# A minibinder against the regulatory protein RecX

A phenylalanine, flanked by charged residues on a largely helical surface, is the landmark of this site on RecX from Erythrobacteraceae. The target sequence may be one domain of the protein, and the binder has 83 residues. All structures and binding effects here are computed rather than measured, and may be mistaken.

Target: MRKIRERGVAEGEELDPAAVVERLIELKYVDDEAYAMSKAGGLLRKGYGARRVEQALRADGIDEGLRGDLTPSEVETRRAVILLARKRRFGPFGDALPDGLEGHKKREKQIAAIVRAGHGFDAARTVVEANSEEELDEWLIDAQEAER

Starting binder: PSPEEALLALLKAVRSLPELALSLLENEPEEKEKWEEKYAAFIEEVFKEDVEDMDYEKYSKMAKDFYAELQKAAIEAAKRAGQ

Backbone model:
Amino acid sequence: MRKIRERGVAEGEELDPAAVVERLIELKYVDDEAYAMSKAGGLLRKGYGARRVEQALRADGIDEGLRGDLTPSEVETRRAVILLARKRRFGPFGDALPDGLEGHKKREKQIAAIVRAGHGFDAARTVVEANSEEELDEWLIDAQEAER
Amino acid sequence: PSPEEALLALLKAVRSLPELALSLLENEPEEKEKWEEKYAAFIEEVFKEDVEDMDYEKYSKMAKDFYAELQKAAIEAAKRAGQ
Repeated sequence: MRKIRERGVAEGEELDPAAVVERLIELKYVDDEAYAMSKAGGLLRKGYGARRVEQALRADGIDEGLRGDLTPSEVETRRAVILLARKRRFGPFGDALPDGLEGHKKREKQIAAIVRAGHGFDAARTVVEANSEEELDEWLIDAQEAER
Repeated sequence: PSPEEALLALLKAVRSLPELALSLLENEPEEKEKWEEKYAAFIEEVFKEDVEDMDYEKYSKMAKDFYAELQKAAIEAAKRAGQ
């Protein structure tokens, strides 16, 4: 194993290469975990769903074990999709939609947009077709109570 | 019924089938995600033109074809769930 040599290491014998490697590995694990948590949280705060979080972390080279640990909970997912709908004025957060094909088009495009943001179809339908913000508040509370 | 009304009825039927089919795919998450994305893509294609400009015969055929494919997938999923 090659010794690491630097000008700042006046006593080169005091630097153990194995100890240096262990320290670098530890710092990288902390850095990767902190980065991945921050990225996942940021995506959720923008309204993206679990599928988009997984895609983004995978693209950044975060390993499968850490990605699994960071899978959004049901609560985090429902909170994110409600936030997305509020920002985009979907479902109960927007104007009433007309009957007929034009209204159907708008509802379906909202559902499709939520699915493209990384949410499941059932969540997208629930949000877009909710009759009121209160209905979605109850939907979120249901997930919170199921997790405790 | 008018061509617009016929397309609306067909699209409503197409929507109700994902609700059933996706519930049958609950234990097959990769297949479920595949069909969720296919549904979103289908909706984007059908509605990329304004309602007043739509070729209703073309989109009715697309909707019937999508319905048939999704129905087949749901039947196959139901068979797997019953085994």

Each variant is built on, and compared with, the current lead, the best design so far. Mutations carry forward only when a variant takes the lead.

## Ala40 to Glu and Val51 to Asp

With Ala40 to Glu and Val51 to Asp, predicted binding comes out weaker than for the starting design. Binder Ala40, in helix 2, sits against target Ala112 and Val115, and binder loop residue Val51 against target Leu101 and Glu102. The variant has no reliable pose. Either new charge could disrupt a nonpolar contact.

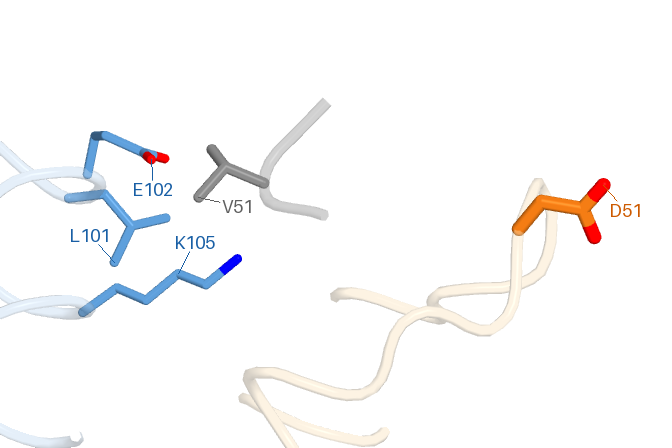
Val51 to Asp, overlaid on the earlier pose near target Leu101, Glu102 and Lys105, with the old side chain gray, the new one orange and target residues blue. In every panel, a dashed line is a polar contact in that particular model; only those that persist from model to model count as bonds in the text.

## Leu22 to Ile

With Leu22 to Ile, the binder is predicted to hold the target more firmly. Both side chains reach from helix 1 to target Phe121, so the gain may reflect a better fit of isoleucine's shape against the ring. This becomes the current lead.

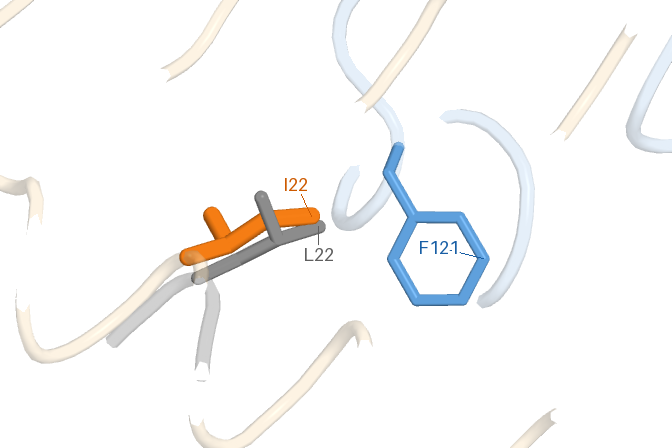
Leu22 to Ile beside target Phe121.

## Phe47 to Tyr

When Phe47 to Tyr is modeled, the complex is destabilized. Binder Phe47, in helix 2, lies against target Leu101, His104, Lys105 and Lys109. Tyrosine adds only a hydroxyl, but no dependable pose emerges to show what it does.

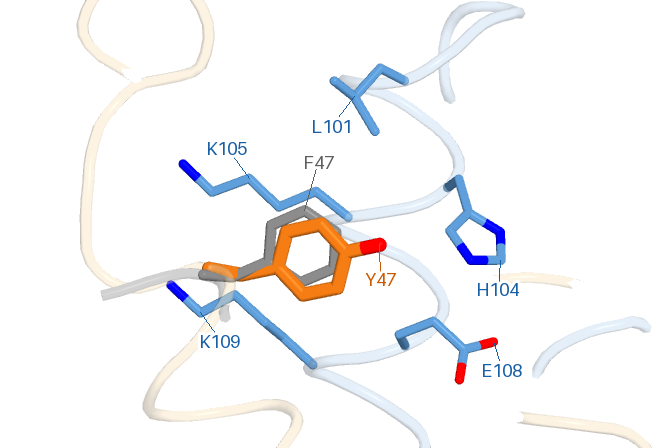
Phe47 to Tyr among target Leu101, His104, Lys105, Glu108 and Lys109.

## Lys64 to Glu

Predicted engagement of the target by the Lys64 to Glu variant intensifies. Neither side chain at this helix 3 position makes lasting target contact. Elsewhere, binder Glu44 gains packing against target Arg116, while binder Arg15 and Pro18 lose theirs with target Phe121. These shifts do not clearly explain the gain. The variant becomes the current lead.

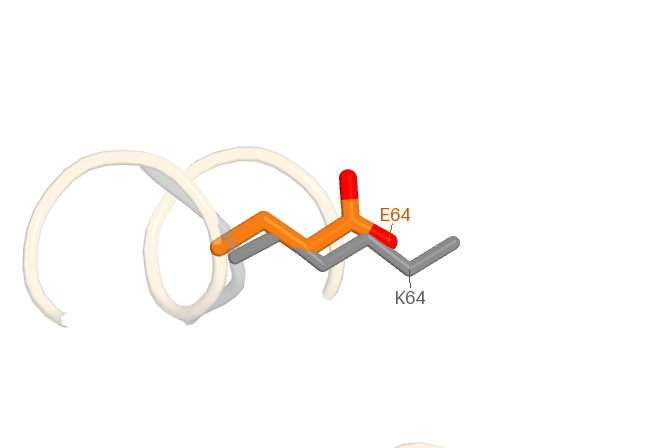
Lys64 to Glu, with no target residue close enough to draw.

## Phe47 to Tyr and Glu49 to Asp

With Phe47 to Tyr and Glu49 to Asp, computed binding comes out much weaker than for the current lead. The binder's ring keeps target Lys105 but trades Leu101 and Lys109 for Glu108. Loop position 49 only grazes target Lys105 with either acid. Binder Leu11 and Tyr56 also lose target His104 and Leu101, respectively, suggesting that this end of the interface loosens.

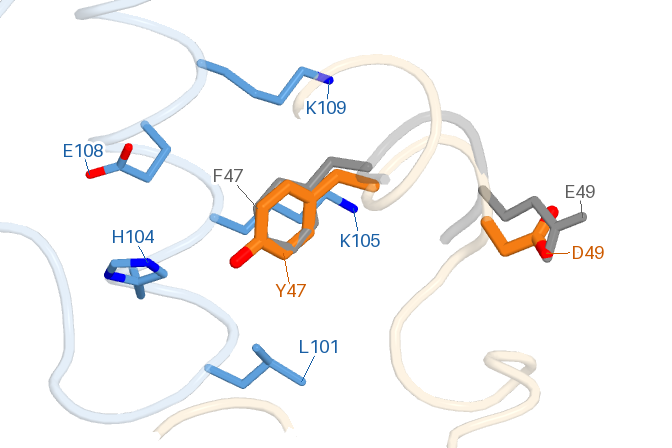
Phe47 to Tyr and Glu49 to Asp, with target Leu101, His104, Lys105, Glu108 and Lys109.

## Pro18 to Phe and Phe47 to Tyr

With Pro18 to Phe and Phe47 to Tyr, the modeled binder holds the target far more firmly. In helix 1, Pro18 hardly reaches target Phe121, whereas Phe18 rests against it. Binder Tyr47 keeps phenylalanine's contacts with target Leu101, Lys105 and Lys109. Among other shifts, binder Lys32 and Glu33 gain salt bridges to target Asp122 and Arg51, respectively, while binder Glu37 loses its bridge to Arg51.

Aromatic packing and removal of a mid-helix proline are plausible reasons, given tyrosine's earlier results, but Phe18 is never tested alone. Both mutations enter the current lead.

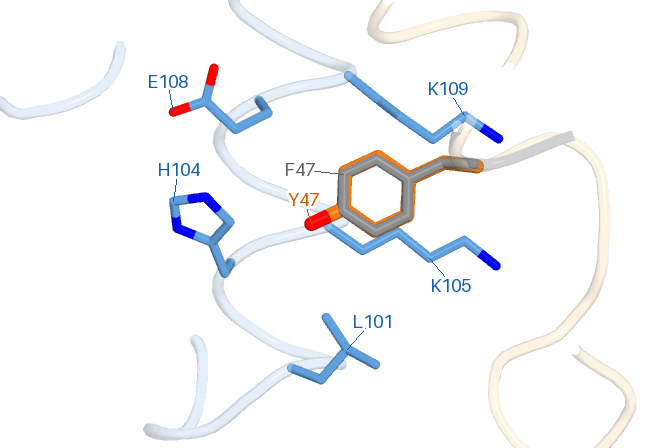
Phe47 to Tyr in the double variant, near target Leu101, His104, Lys105, Glu108 and Lys109.

## Arg15 to Leu

When Arg15 to Leu is modeled, the complex is strongly destabilized. From helix 1, binder Arg15 forms salt bridges with target Glu108 and Glu129 and leans on Phe121. Leucine, shorter and uncharged, only brushes target His104, Glu108 and Phe121. The lost bridges probably outweigh any relief from repulsion by nearby target Arg125.

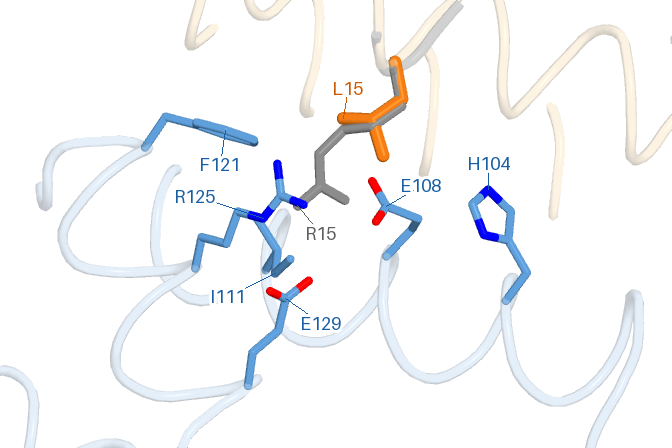
Arg15 to Leu among target His104, Glu108, Phe121, Arg125 and Glu129.

## Glu49 to Asp

Predicted engagement by the Glu49 to Asp variant persists essentially unchanged. In the current lead, this binder loop residue hydrogen-bonds to target Lys105 through its backbone, and the shorter acid keeps that bond. The lead retains Glu49.

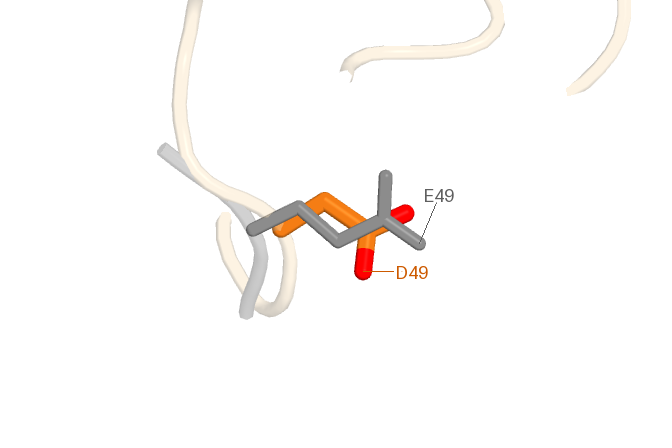
Glu49 to Asp, with no target residue near enough to show.

## Leu8 to Thr and Glu19 to Gln

With Leu8 to Thr and Glu19 to Gln, predicted binding comes out far weaker than for the current lead. Binder Leu8 covers target Gly100, Leu101 and His104, while the smaller threonine scarcely reaches Leu101. Further along helix 1, Gln19 still meets target Phe121 but lacks glutamate's salt bridge to Arg125. Either loss could contribute.

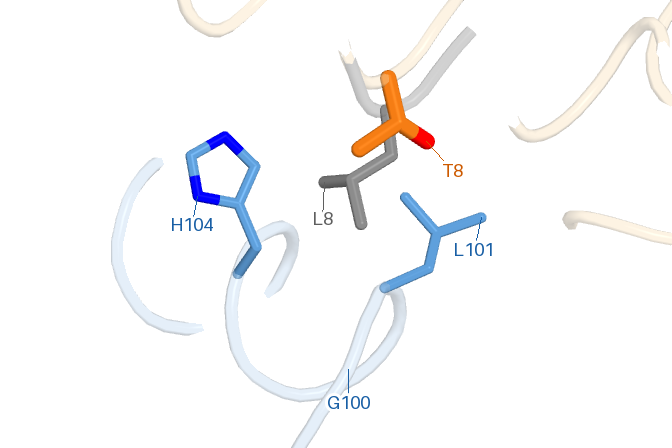
Leu8 to Thr beside target Gly100, Leu101 and His104.

## Lys12 to Met and Glu33 to Asn

With Lys12 to Met and Glu33 to Asn, the binder is expected to hold the target less firmly. Position 12 in helix 1 skims target His104 either way. In helix 2, Asn33 replaces a salt bridge to target Arg51 with a hydrogen bond, and binder Glu37 picks up target Arg51 and Gln55. That may be incomplete compensation, though the two mutations are not separated.

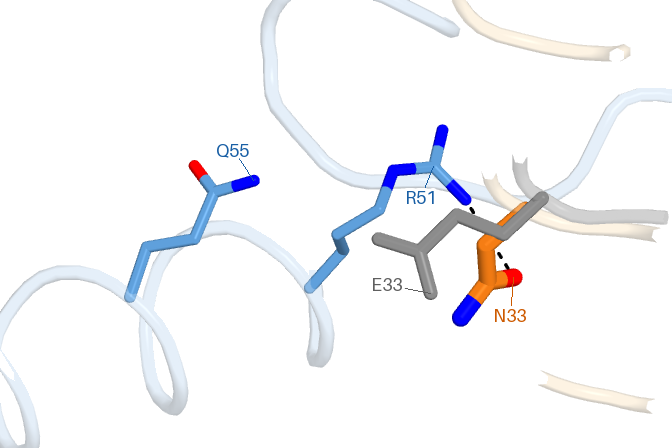
Glu33 to Asn near target Arg51 and Gln55.

## Ser2 to Thr

When Ser2 to Thr is modeled, the complex is essentially unaffected. Neither small polar residue at the binder's N-terminus makes persistent contact with the target, which fits the result.

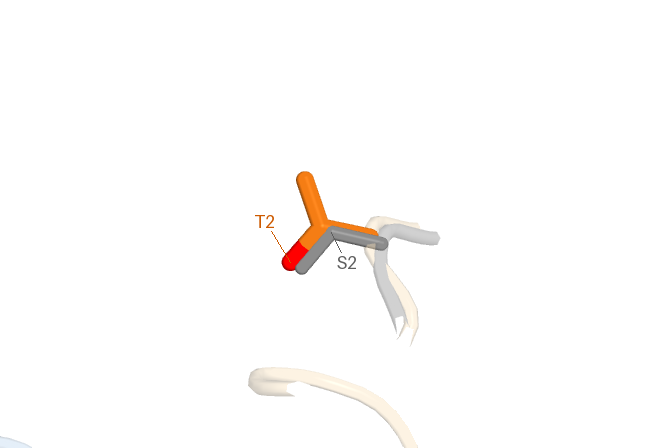
Ser2 to Thr, with no target residue within drawing range.

## Glu36 to Val

Computed engagement by the Glu36 to Val variant wanes. Binder Glu36, in helix 2, forms a salt bridge with target Arg51, lies against Gly120 and Phe121, and hydrogen-bonds to the Phe121 backbone. Valine touches target Val115 and Phe121 but can make neither polar link, which likely explains the decline. Binder Glu37 gains a bridge to target Arg51, while binder Lys32 loses its bridge to target Asp122.

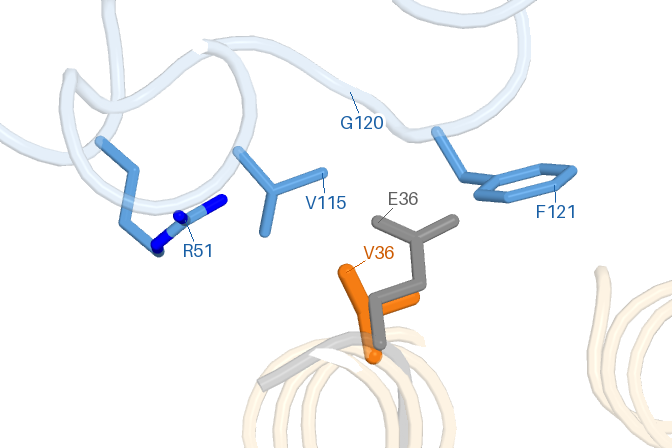
Glu36 to Val among target Arg51, Val115, Gly120 and Phe121.

## Leu11 to Ile

With Leu11 to Ile, predicted binding comes out about equal to the current lead. Leucine at this helix 1 position only grazes target Leu101 and His104. Isoleucine settles against His104, as does binder Tyr47, but the added contact brings no clear gain and Leu11 stays.

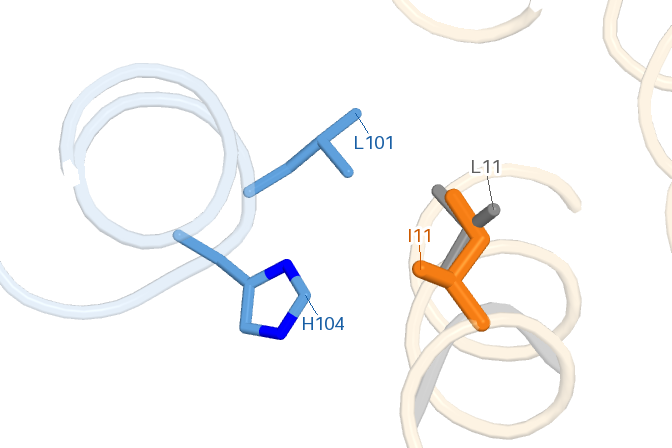
Leu11 to Ile beside target Leu101 and His104.

## Lys12 to Gln

With Lys12 to Gln, the modeled binder holds the target about as firmly. Both side chains make only glancing contact with target His104, so the charge here seems dispensable. This hints that Asn33 causes the earlier decline, although Met12 alone is untested.

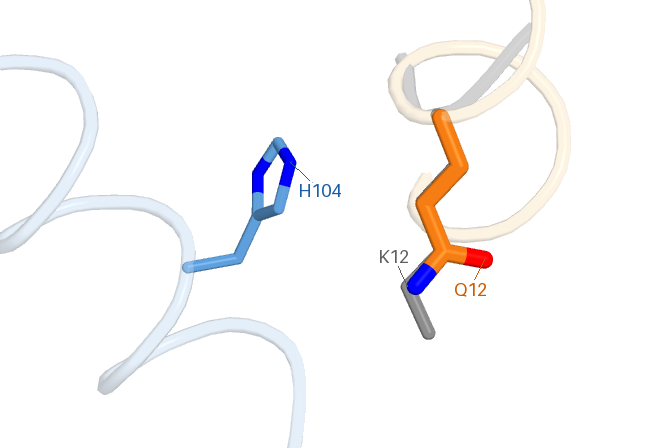
Lys12 to Gln near target His104.

## Tyr39 to Asp and Tyr47 to Glu

When Tyr39 to Asp and Tyr47 to Glu are modeled together, the complex is severely destabilized. In helix 2, binder Tyr39 hydrogen-bonds to target Glu108 and rests on Phe121, while binder Tyr47 covers target Leu101, Lys105 and Lys109. No trustworthy pose results. Losing two rings and placing acids near target Glu108 could both be costly.

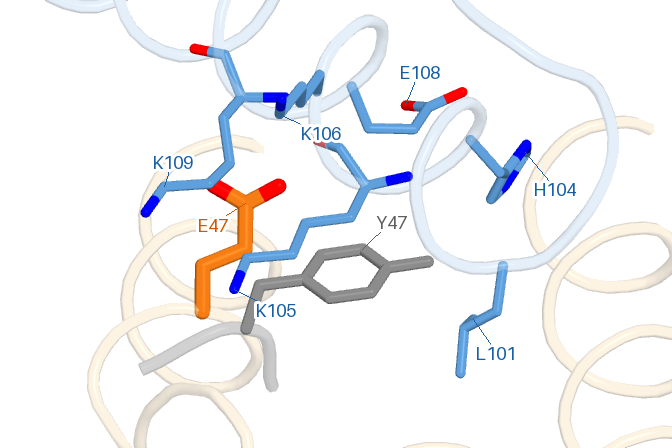
Tyr47 to Glu, overlaid on the earlier pose near target Leu101, His104, Lys105, Glu108 and Lys109.

## Arg15 to Met and Glu33 to Asp

Predicted engagement by the variant with Arg15 to Met and Glu33 to Asp wanes sharply. Binder Met15 contacts target Glu108, Phe121 and Arg125 but forms neither of arginine's salt bridges, whereas binder Asp33 keeps the bridge to target Arg51. Binder Ile22 and Lys32 also lose target Phe121 and Asp122, respectively. Given the Leu15 result, the missing positive charge is the likelier cause.

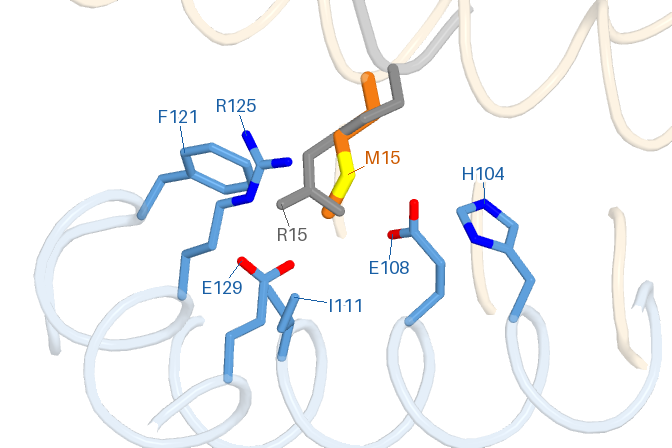
Arg15 to Met among target His104, Glu108, Phe121, Arg125 and Glu129.

## Ala40 to Asp

With Ala40 to Asp, computed binding comes out much weaker than for the current lead. The binder's alanine fits against target Ala112, Val115 and Arg116, and the variant yields no reliable pose. As may be true of Glu40, the acid is probably too large and polar for this spot, despite the nearby arginine.

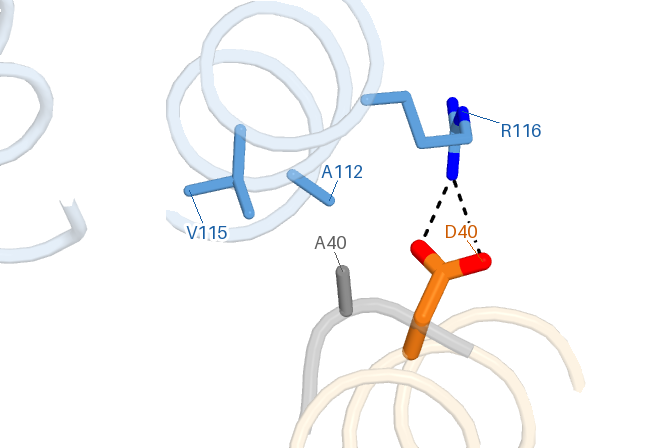
Ala40 to Asp beside target Ala112, Val115 and Arg116.

## Leu8 to Ala

With Leu8 to Ala, the binder is predicted to hold the target far less firmly. Like threonine, alanine gives up target Gly100 and His104 and hardly reaches Leu101. This single mutation suggests that leucine's nonpolar bulk matters in its own right.

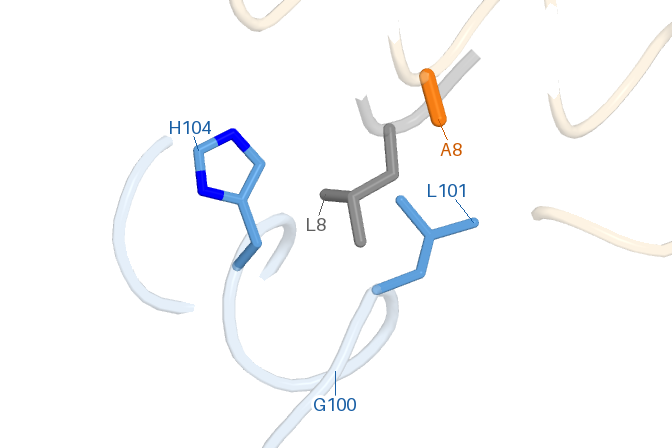
Leu8 to Ala near target Gly100, Leu101 and His104.

## Glu49 to Ile

When Glu49 to Ile is modeled, the complex is greatly destabilized. The binder's backbone hydrogen bond to target Lys105 fades to a marginal contact, and binder Tyr47 gains contact with target Glu108. Since aspartate alone is tolerated, the branched, uncharged isoleucine may reshape the loop or forfeit attraction to the lysine.

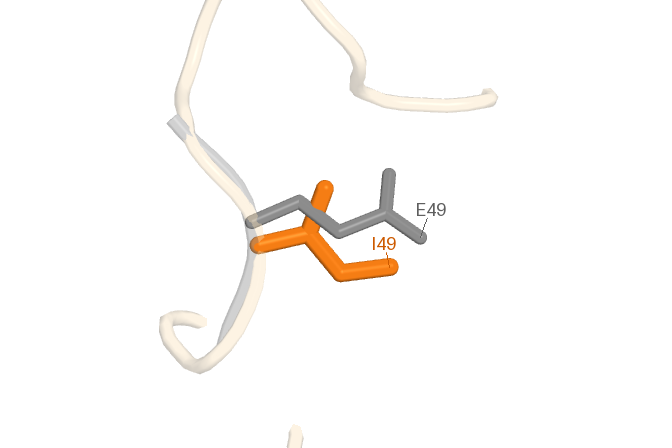
Glu49 to Ile, with no target residue close enough to show.

## The resulting design

The best design carries Pro18 to Phe, Leu22 to Ile, Phe47 to Tyr and Lys64 to Glu. It is predicted to bind far better than the starting design, with a confidently modeled interface.

Final binder: PSPEEALLALLKAVRSLFELAISLLENEPEEKEKWEEKYAAFIEEVYKEDVEDMDYEKYSKMAEDFYAELQKAAIEAAKRAGQ

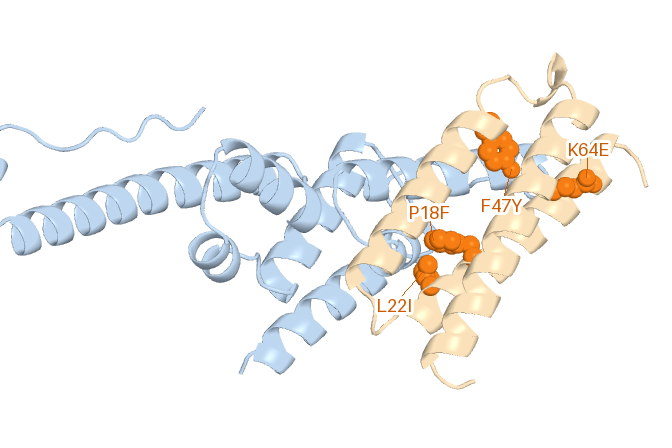
The final complex, with the target pale blue, the binder pale orange and side chains that differ from the start as orange spheres.

## What the target wants

The predictions favor surrounding target Phe121 with nonpolar and aromatic side chains, here binder Phe18, Ile22 and Tyr39. Around target Leu101, they favor a bulky leucine at binder position 8 and a ring at 47, though tyrosine there features in a gain only alongside Phe18. Binder position 40 appears to need a small nonpolar residue facing target Ala112 and Val115.

The favored polar partners are binder Arg15 for target Glu108 and Glu129, binder Glu36 for target Arg51 and the Phe121 backbone, and an acid at binder position 49 near target Lys105. Support for acids at binder positions 19 and 33 comes only from paired mutations. Positions 2, 11 and 12 tolerate conservative changes.

The models argue against shrinking binder Leu8, putting acids at position 40 or in place of both interface tyrosines, and replacing Arg15, Glu36 or Glu49 with hydrophobic residues.